The target is the Xcc1710-like domain-containing protein from Thiolapillus brandeum.

Target sequence: MKFAQDHINSKYVIEACEPGRIQVASQIFSHNMLIMPERLLQPWEVTSMDELSTRQLHALATHEPDVIILGTGQHQVFPHPSLFKPLMQAGIGWEVMPTDAACRTYNILHGEDRRVLAALIL

Starting minibinder: SDERLIRLEIQKYAQKLFKLMMRGASKEEYEKALEENGEEFKKLEKEHPEEFERIFKMYQEVYEESQ

The predicted pose of the binder on its target:
Amino acid sequence: MKFAQDHINSKYVIEACEPGRIQVASQIFSHNMLIMPERLLQPWEVTSMDELSTRQLHALATHEPDVIILGTGQHQVFPHPSLFKPLMQAGIGWEVMPTDAACRTYNILHGEDRRVLAALIL
Amino acid sequence: SDERLIRLEIQKYAQKLFKLMMRGASKEEYEKALEENGEEFKKLEKEHPEEFERIFKMYQEVYEESQ
């Protein structure tokens, strides 16, 4: 039982990223998910980039990150910039990239002590 | 890629200034924020002028639409 881990919760690093799965906290996950330094949230309700809406980006903003890294799966997707207006209005940075790049970028930003949220489509 | 990390760094500074603008901060507060971020901010502008201009224009556009 990882009771003390839940109370500290500043250390979630992405250990491995492969198509359809990622390793975090020595566990393998295969659902779309949100990763922050202090918490993991799965499954993420968004199943594909086609489903992503401004309301769902508002929901991500409620976690109050400094930056959101959106992993689009195995291929790059370029949503219309207006989709991200809620993040810009909240002063939250963002980038969109394939999920393997998103995992690496999350770790870099986390290592720089930025409050990063990775929203990952596997 | 290095380009995405550079954009994220530029966004970091653009967001600080944008939040001041959205709060109605004084000219003095805005100028102080520019000074506090000075060396890295100026380096990014000189080294990546097109991305710097593009990102700041995006935030300016959002600010104007919110007025």

Every structure and binding outcome here comes from computer prediction, not from measurement.

## Positions 11, 12, 19 and 59

Does Gln11Arg + Lys12Gln + Lys19Leu + Tyr59Met sacrifice binding strength? Yes, predicted strength falls sharply. In the starting binder, Gln11 hydrogen-bonds to the backbone of target Trp94, Lys12 and Lys19 rest against target Arg114 and Gly91, and Tyr59 grazes target Met88, Ile92 and Gly93. The variant cannot be placed reliably, and no single swap can be blamed.

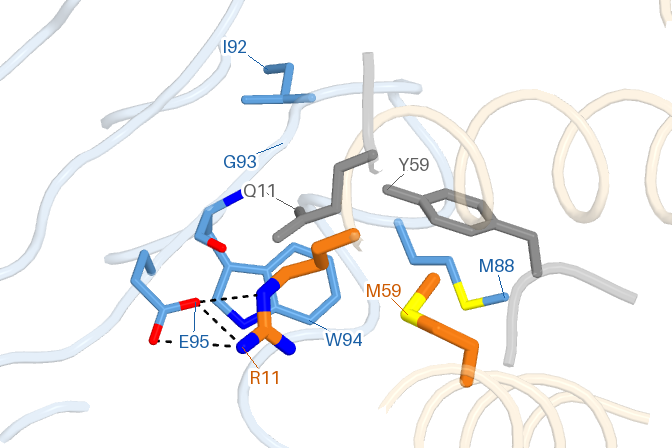
Gln11Arg and Tyr59Met near target Met88, Ile92, Trp94 and Glu95, with old side chains gray, new ones orange and target residues blue. Only one of the repeated predictions is pictured each time, with dashes for its possible hydrogen bonds; only those that persist from model to model count as bonds in the text.

## Positions 8 and 18

Does Leu8Arg + Phe18Val favour binding or disfavour it? The prediction strongly disfavours it. Leu8, on the binder's first helix, sits against target Ile69 and Glu95, while Phe18 covers target Met88 and Gln89. Putting a charge at one hydrophobic contact and shrinking the other could explain why no convincing complex emerges.

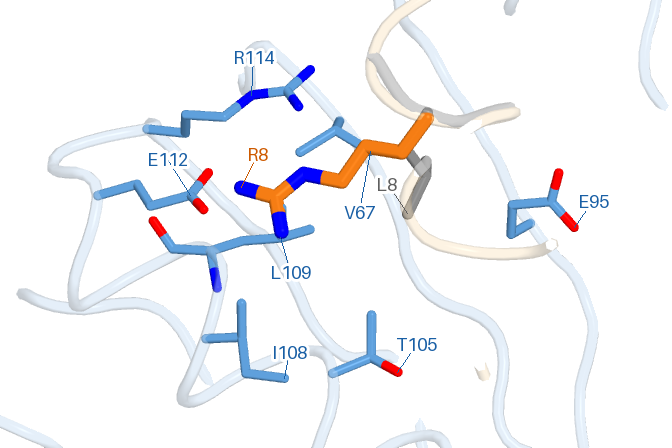
Leu8Arg, laid onto the parent's pose, near target Val67, Glu95, Leu109 and Arg114.

## Positions 7 and 9

Does the Arg7Met + Glu9Asp variant still hold onto the target as well as before? Yes, about as well in the model, though the parent sequence stays. Binder Arg7 loses its salt bridge to target Glu95, and position 9 escapes the like charge of target Glu112. Neither new residue makes lasting contact, and the binder docks differently, so this says little about the bridge's value in the original pose.

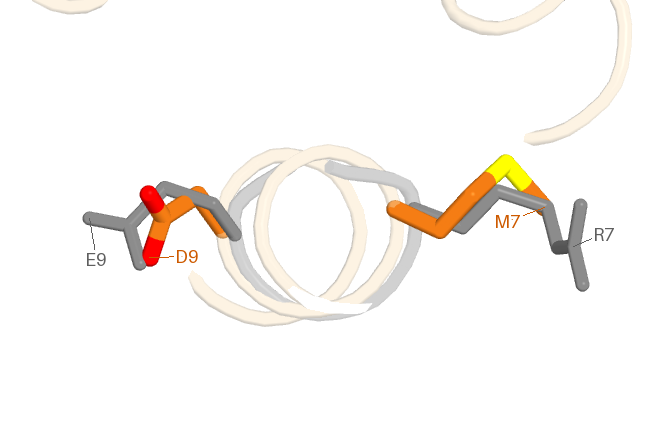
Arg7Met and Glu9Asp, with the old binder laid onto the new pose and no target residue close enough to draw.

## Positions 7 and 12

Does the Arg7Met + Lys12Leu variant bind less well than the parent sequence? Yes, it is predicted to bind less well. The swaps remove the positive charge facing target Glu95 and replace the lysine lying along target Arg114, leaving no dependable pose. Arg7Met was tolerated alongside Glu9Asp, so its companion swap seems to matter.

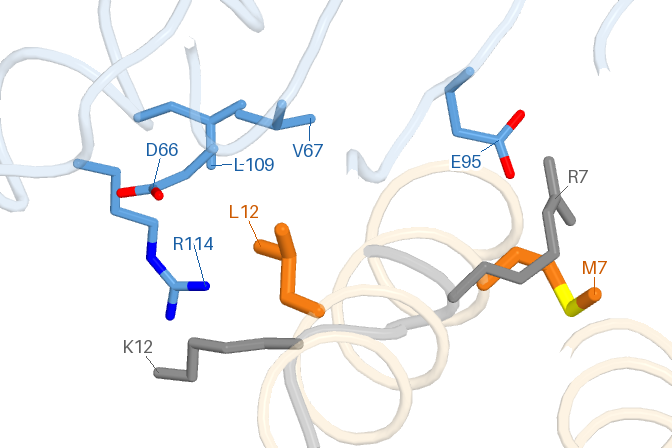
Lys12Leu and Arg7Met near target Asp66, Val67, Glu95, Leu109 and Arg114.

## Positions 5 and 11

Does Leu5Lys + Gln11Arg give the target a stronger partner? No, a weaker one is predicted. Binder Leu5 had made a hydrophobic contact with target Ile108, which a charged lysine probably suits less well. Arginine also lacks the amide with which Gln11 meets target Trp94's backbone. With the docking uncertain, both explanations remain guesses.

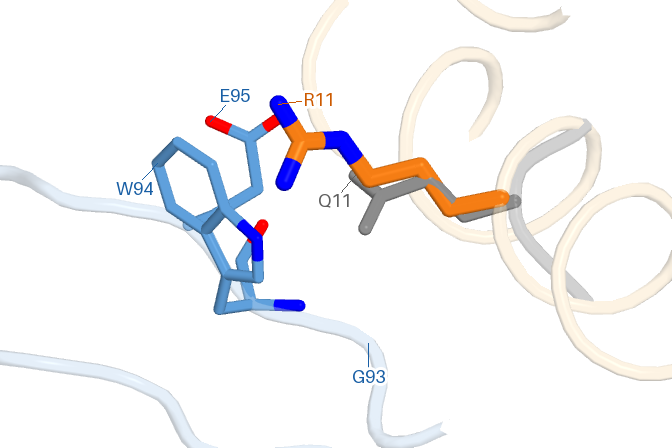
Gln11Arg, laid onto the parent's pose, beside target Gly93, Trp94 and Glu95.

## Positions 4, 7, 15 and 65

Can Arg4Glu + Arg7Lys + Gln15Ser + Glu65His be regarded as beneficial for engaging the target? No, it is roughly inconsequential in the prediction, and the parent sequence stays. The binder shifts pose, losing Arg4's contacts with target Gln76 and Met97 and its salt bridges to target Glu95 and Lys85. Position 15 leaves target Gly91 and Ile92 for Phe78, the only steady contact any new residue makes.

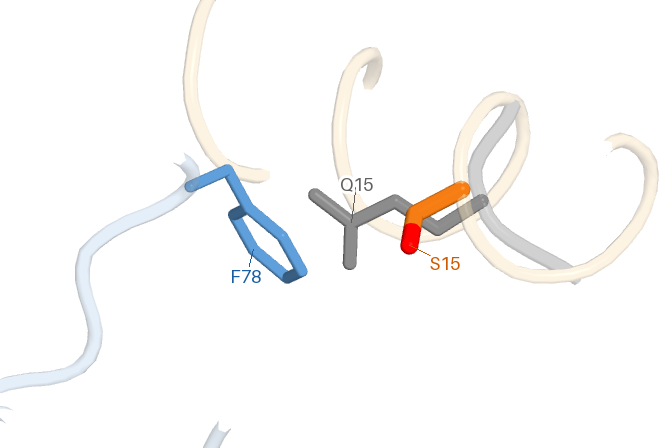
Gln15Ser beside target Phe78, with the old binder laid onto the new pose.

## Positions 4, 8, 19 and 58

Does Arg4Lys + Leu8Ala + Lys19Ala + Met58Gln cost binding strength? Yes, modelled strength drops. The alanines trim side chains that reached target Ile69, Glu95 and Gly91, while a polar glutamine replaces the methionine facing target Met88. Lys4 keeps Arg4's charge but offers fewer hydrogen-bond donors to target Gln76. Lost packing is a plausible cause, though no trustworthy pose supports it.

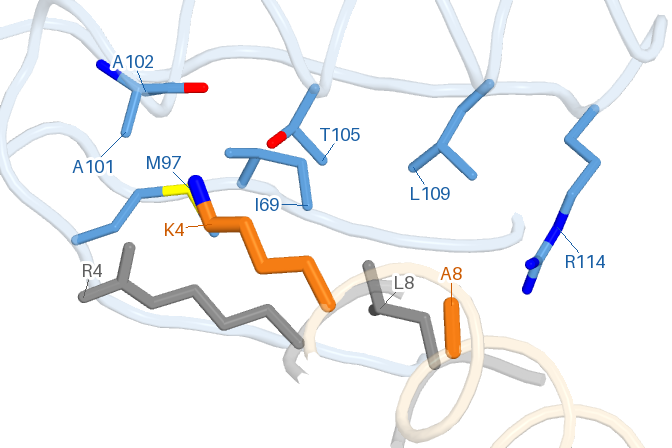
Leu8Ala and Arg4Lys, laid onto the parent's pose, near target Ile69, Met97, Thr105 and Leu109.

## Positions 7, 8, 15 and 59

Does Arg7Tyr + Leu8Glu + Gln15Lys + Tyr59Phe help binding or hinder it? It hinders predicted binding severely. In the parent's pose, target Glu95 would lose its salt-bridge partner and gain an acidic neighbour at binder position 8. Lys15 would also bring charge to target Gly91 and Ile92. The model finds no secure placement.

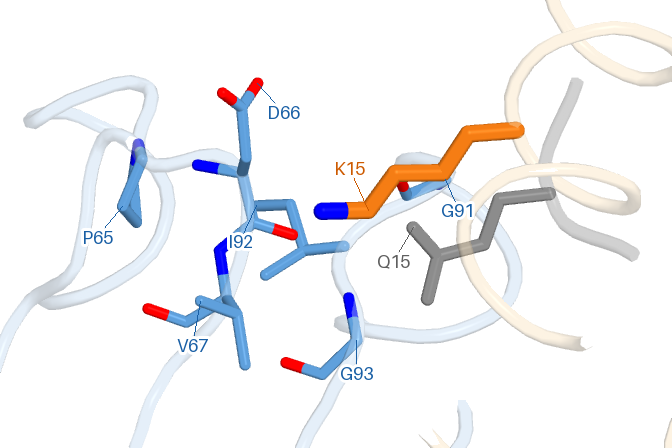
Gln15Lys, laid onto the parent's pose, near target Asp66, Val67, Gly91 and Ile92.

## Positions 37 and 65

Does the Asn37Gln + Glu65Gly variant hold on as well as before? Yes, and the prediction is far better, making it the new parent sequence. Binder position 37 lies in a loop and has no steady target contact, while Gly65, in the fourth helix, gives up the salt bridge to target Lys85.

The first helix resettles: Leu5 trades target Ile108 for Leu109, Leu8 trades target Ile69 for Val67 and Gly93, and Arg4 releases target Gln76. The gain may come from this reseating, since neither new residue offers a direct explanation.

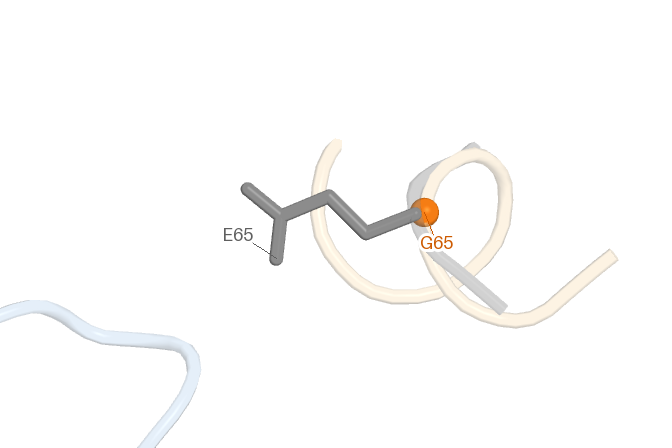
Glu65Gly, with the old binder laid onto the new pose and no target residue close enough to draw.

## Positions 4 and 59

Does the Arg4Glu + Tyr59Phe variant bind less well than its parent? Yes, much less well by prediction. In this parent, Arg4 leans on target Met97, and Tyr59 touches target Met88 and hydrogen-bonds to target Trp94. One swap reverses a charge and the other deletes a hydroxyl. Either might explain the lack of a credible pose.

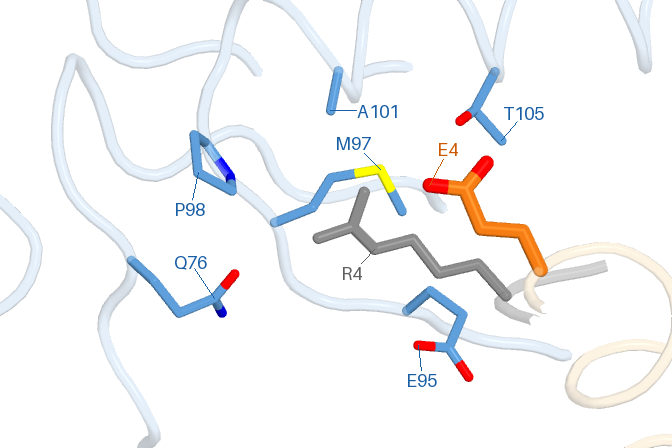
Arg4Glu, laid onto the parent's pose, near target Gln76, Glu95 and Met97.

## Positions 23 and 65

Does Arg23Lys + Gly65Glu make a stronger partner? No, the computed result is a weaker one. Binder position 23 stays clear of the target, while Glu65 restores the salt bridge to target Lys85. Leu8 returns to target Ile69, Arg4 regains target Gln76, and Leu5 leaves target Leu109. Recovering a salt bridge is apparently no guarantee of a better interface.

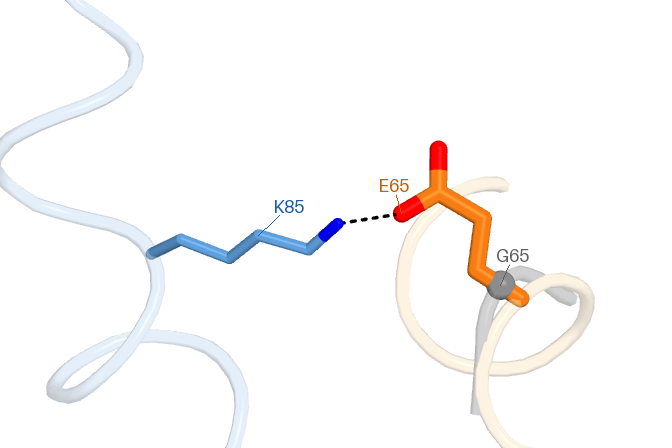
Gly65Glu beside target Lys85, with the old binder laid onto the new pose.

## Positions 23, 30, 55 and 65

Is Arg23Lys + Tyr30Phe + Ile55Thr + Gly65Glu beneficial? Yes, predicted binding improves, and all four swaps enter the parent sequence. This time Glu65 only brushes target His80 and Ser82, and binder Lys12 approaches the like charge of target Arg114.

Tyr30Phe and Ile55Thr are all that separate this variant from the previous one, so one or both make the difference. Neither steadily touches the target, suggesting an indirect effect through the binder's own helices.

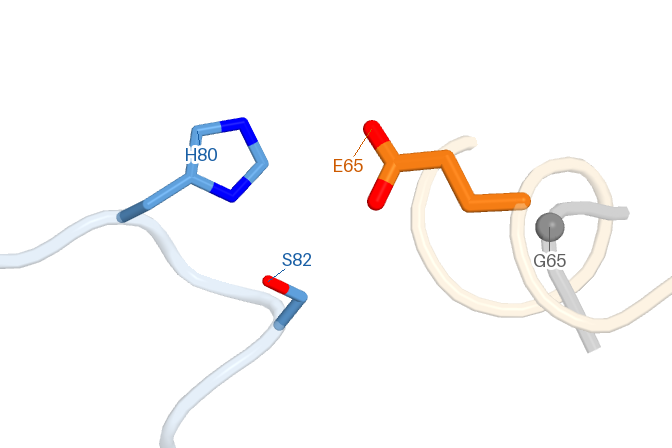
Gly65Glu near target His80 and Ser82.

## Positions 5 and 9

Does Leu5Phe + Glu9Arg sacrifice binding strength? Yes, a great deal of predicted strength is lost. In this parent, Glu9 forms a salt bridge with target Arg114, which the like-charged Arg9 cannot keep. The bulkier Phe5 meets target Thr105 and Ile108 instead of Leu109, and binder Leu8 slips from target Val67, Gly93 and Trp94 to Ile69. Charge reversal, bulk or both may be responsible.

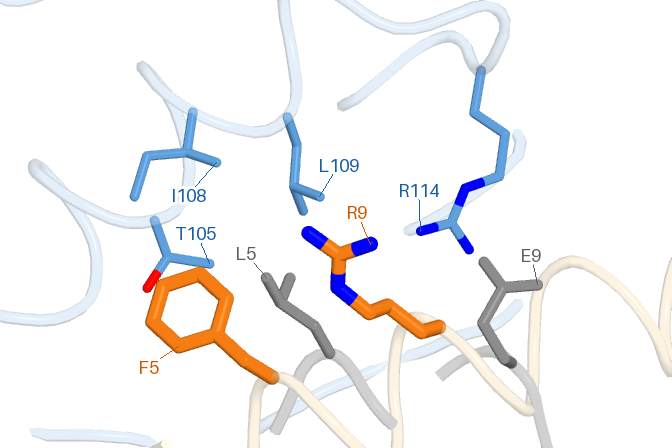
Leu5Phe and Glu9Arg near target Thr105, Ile108, Leu109 and Arg114.

## Positions 14 and 15

Does Ala14Ser + Gln15Ile favour binding or disfavour it? The model favours it, and the pair joins the parent sequence. Ile15 keeps Gln15's contacts with target Met88, Gly91 and Ile92 but forgoes a hydrogen bond to Ile92's backbone. A hydrophobic side chain plausibly suits this nonpolar patch, although Ser14, without any steady contact, could contribute indirectly.

Binder Arg4, Leu5 and Leu8 also return to target Gln76, Ile108 and Ile69, so that arrangement is not in itself a liability.

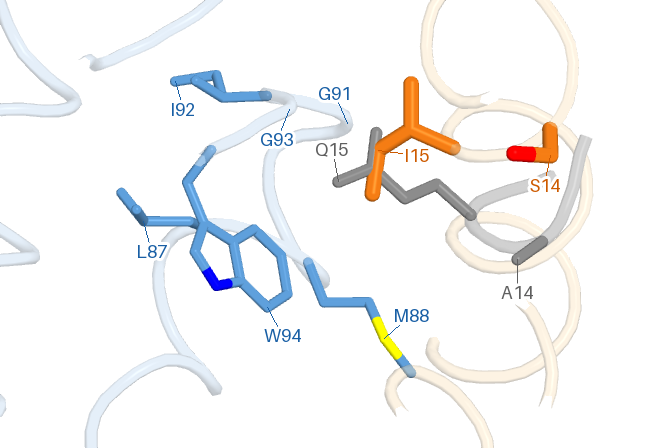
Gln15Ile and Ala14Ser near target Met88, Gly91, Ile92 and Trp94.

## Positions 7 and 8

Does the Arg7Phe + Leu8Gln variant hold on as well as its parent? No, its predicted hold is far weaker. Phenylalanine cannot reproduce Arg7's salt bridge to target Glu95, and glutamine puts a polar group where Leu8 met target Ile69. As with every earlier replacement of Leu8, no reliable complex appears.

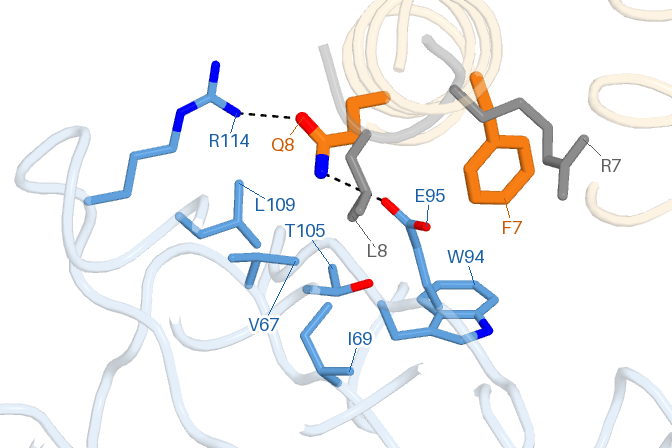
Leu8Gln and Arg7Phe near target Val67, Ile69, Glu95 and Arg114.

## Positions 7 and 11

Does the Arg7His + Gln11Glu variant bind less well than the parent sequence? Yes, less well in the model. His7 only skims target Glu95, without a salt bridge. Glu11 retains the hydrogen bond to target Trp94's backbone, but where Gln11 also bonded to Glu95, it now presents a like charge. Both swaps probably leave that acidic residue poorly matched.

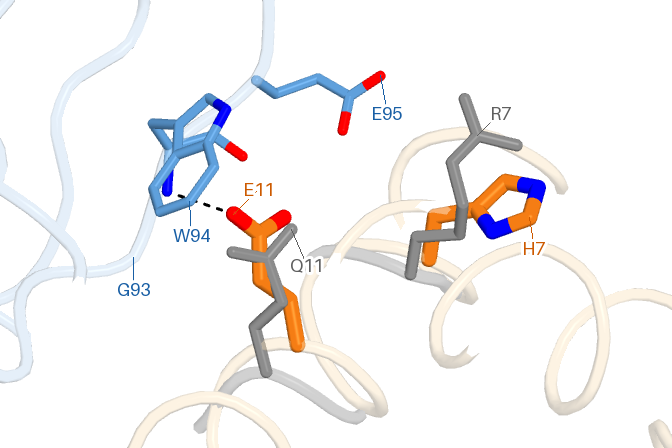
Gln11Glu and Arg7His beside target Gly93, Trp94 and Glu95.

## What the target wants

The best design carries Ala14Ser + Gln15Ile + Arg23Lys + Tyr30Phe + Asn37Gln + Ile55Thr, with Glu65 restored. It has a confidently modelled interface and is predicted to bind far better than the start.

Final sequence: SDERLIRLEIQKYSIKLFKLMMKGASKEEFEKALEEQGEEFKKLEKEHPEEFERTFKMYQEVYEESQ

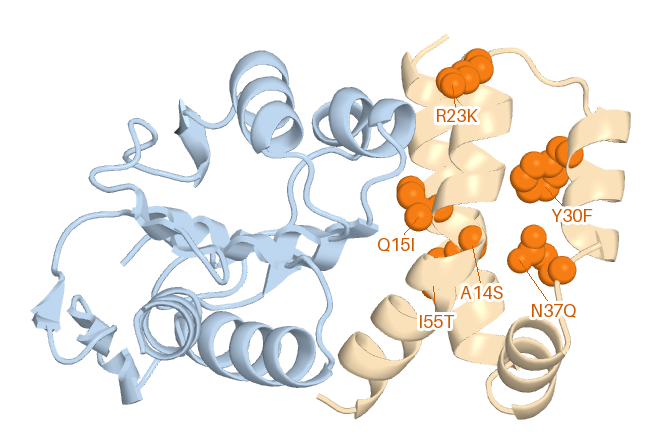
The final complex, with the target pale blue, the binder pale orange and side chains that differ from the start as orange spheres.

Since swaps always came in groups, preferences at single positions are inferences. The predictions favour a first helix with leucines at 5 and 8, facing target Ile108 and Ile69, and hydrophobic Ile15, Phe18 and Met22 around target Met88. Its polar partners are Arg7 for target Glu95, Gln11 for target Glu95 and Trp94's backbone, and Arg4 for target Gln76. On the fourth helix, Met58, Tyr59 and Val62 supply nonpolar surface against target Trp94.

The predictions argue against charged, polar or tiny residues at binder position 8, acids near target Glu95, and replacing Gln11 or Tyr59. A salt bridge to target Lys85 appears dispensable, while positions away from the interface, such as 30 and 55, are worth exploring.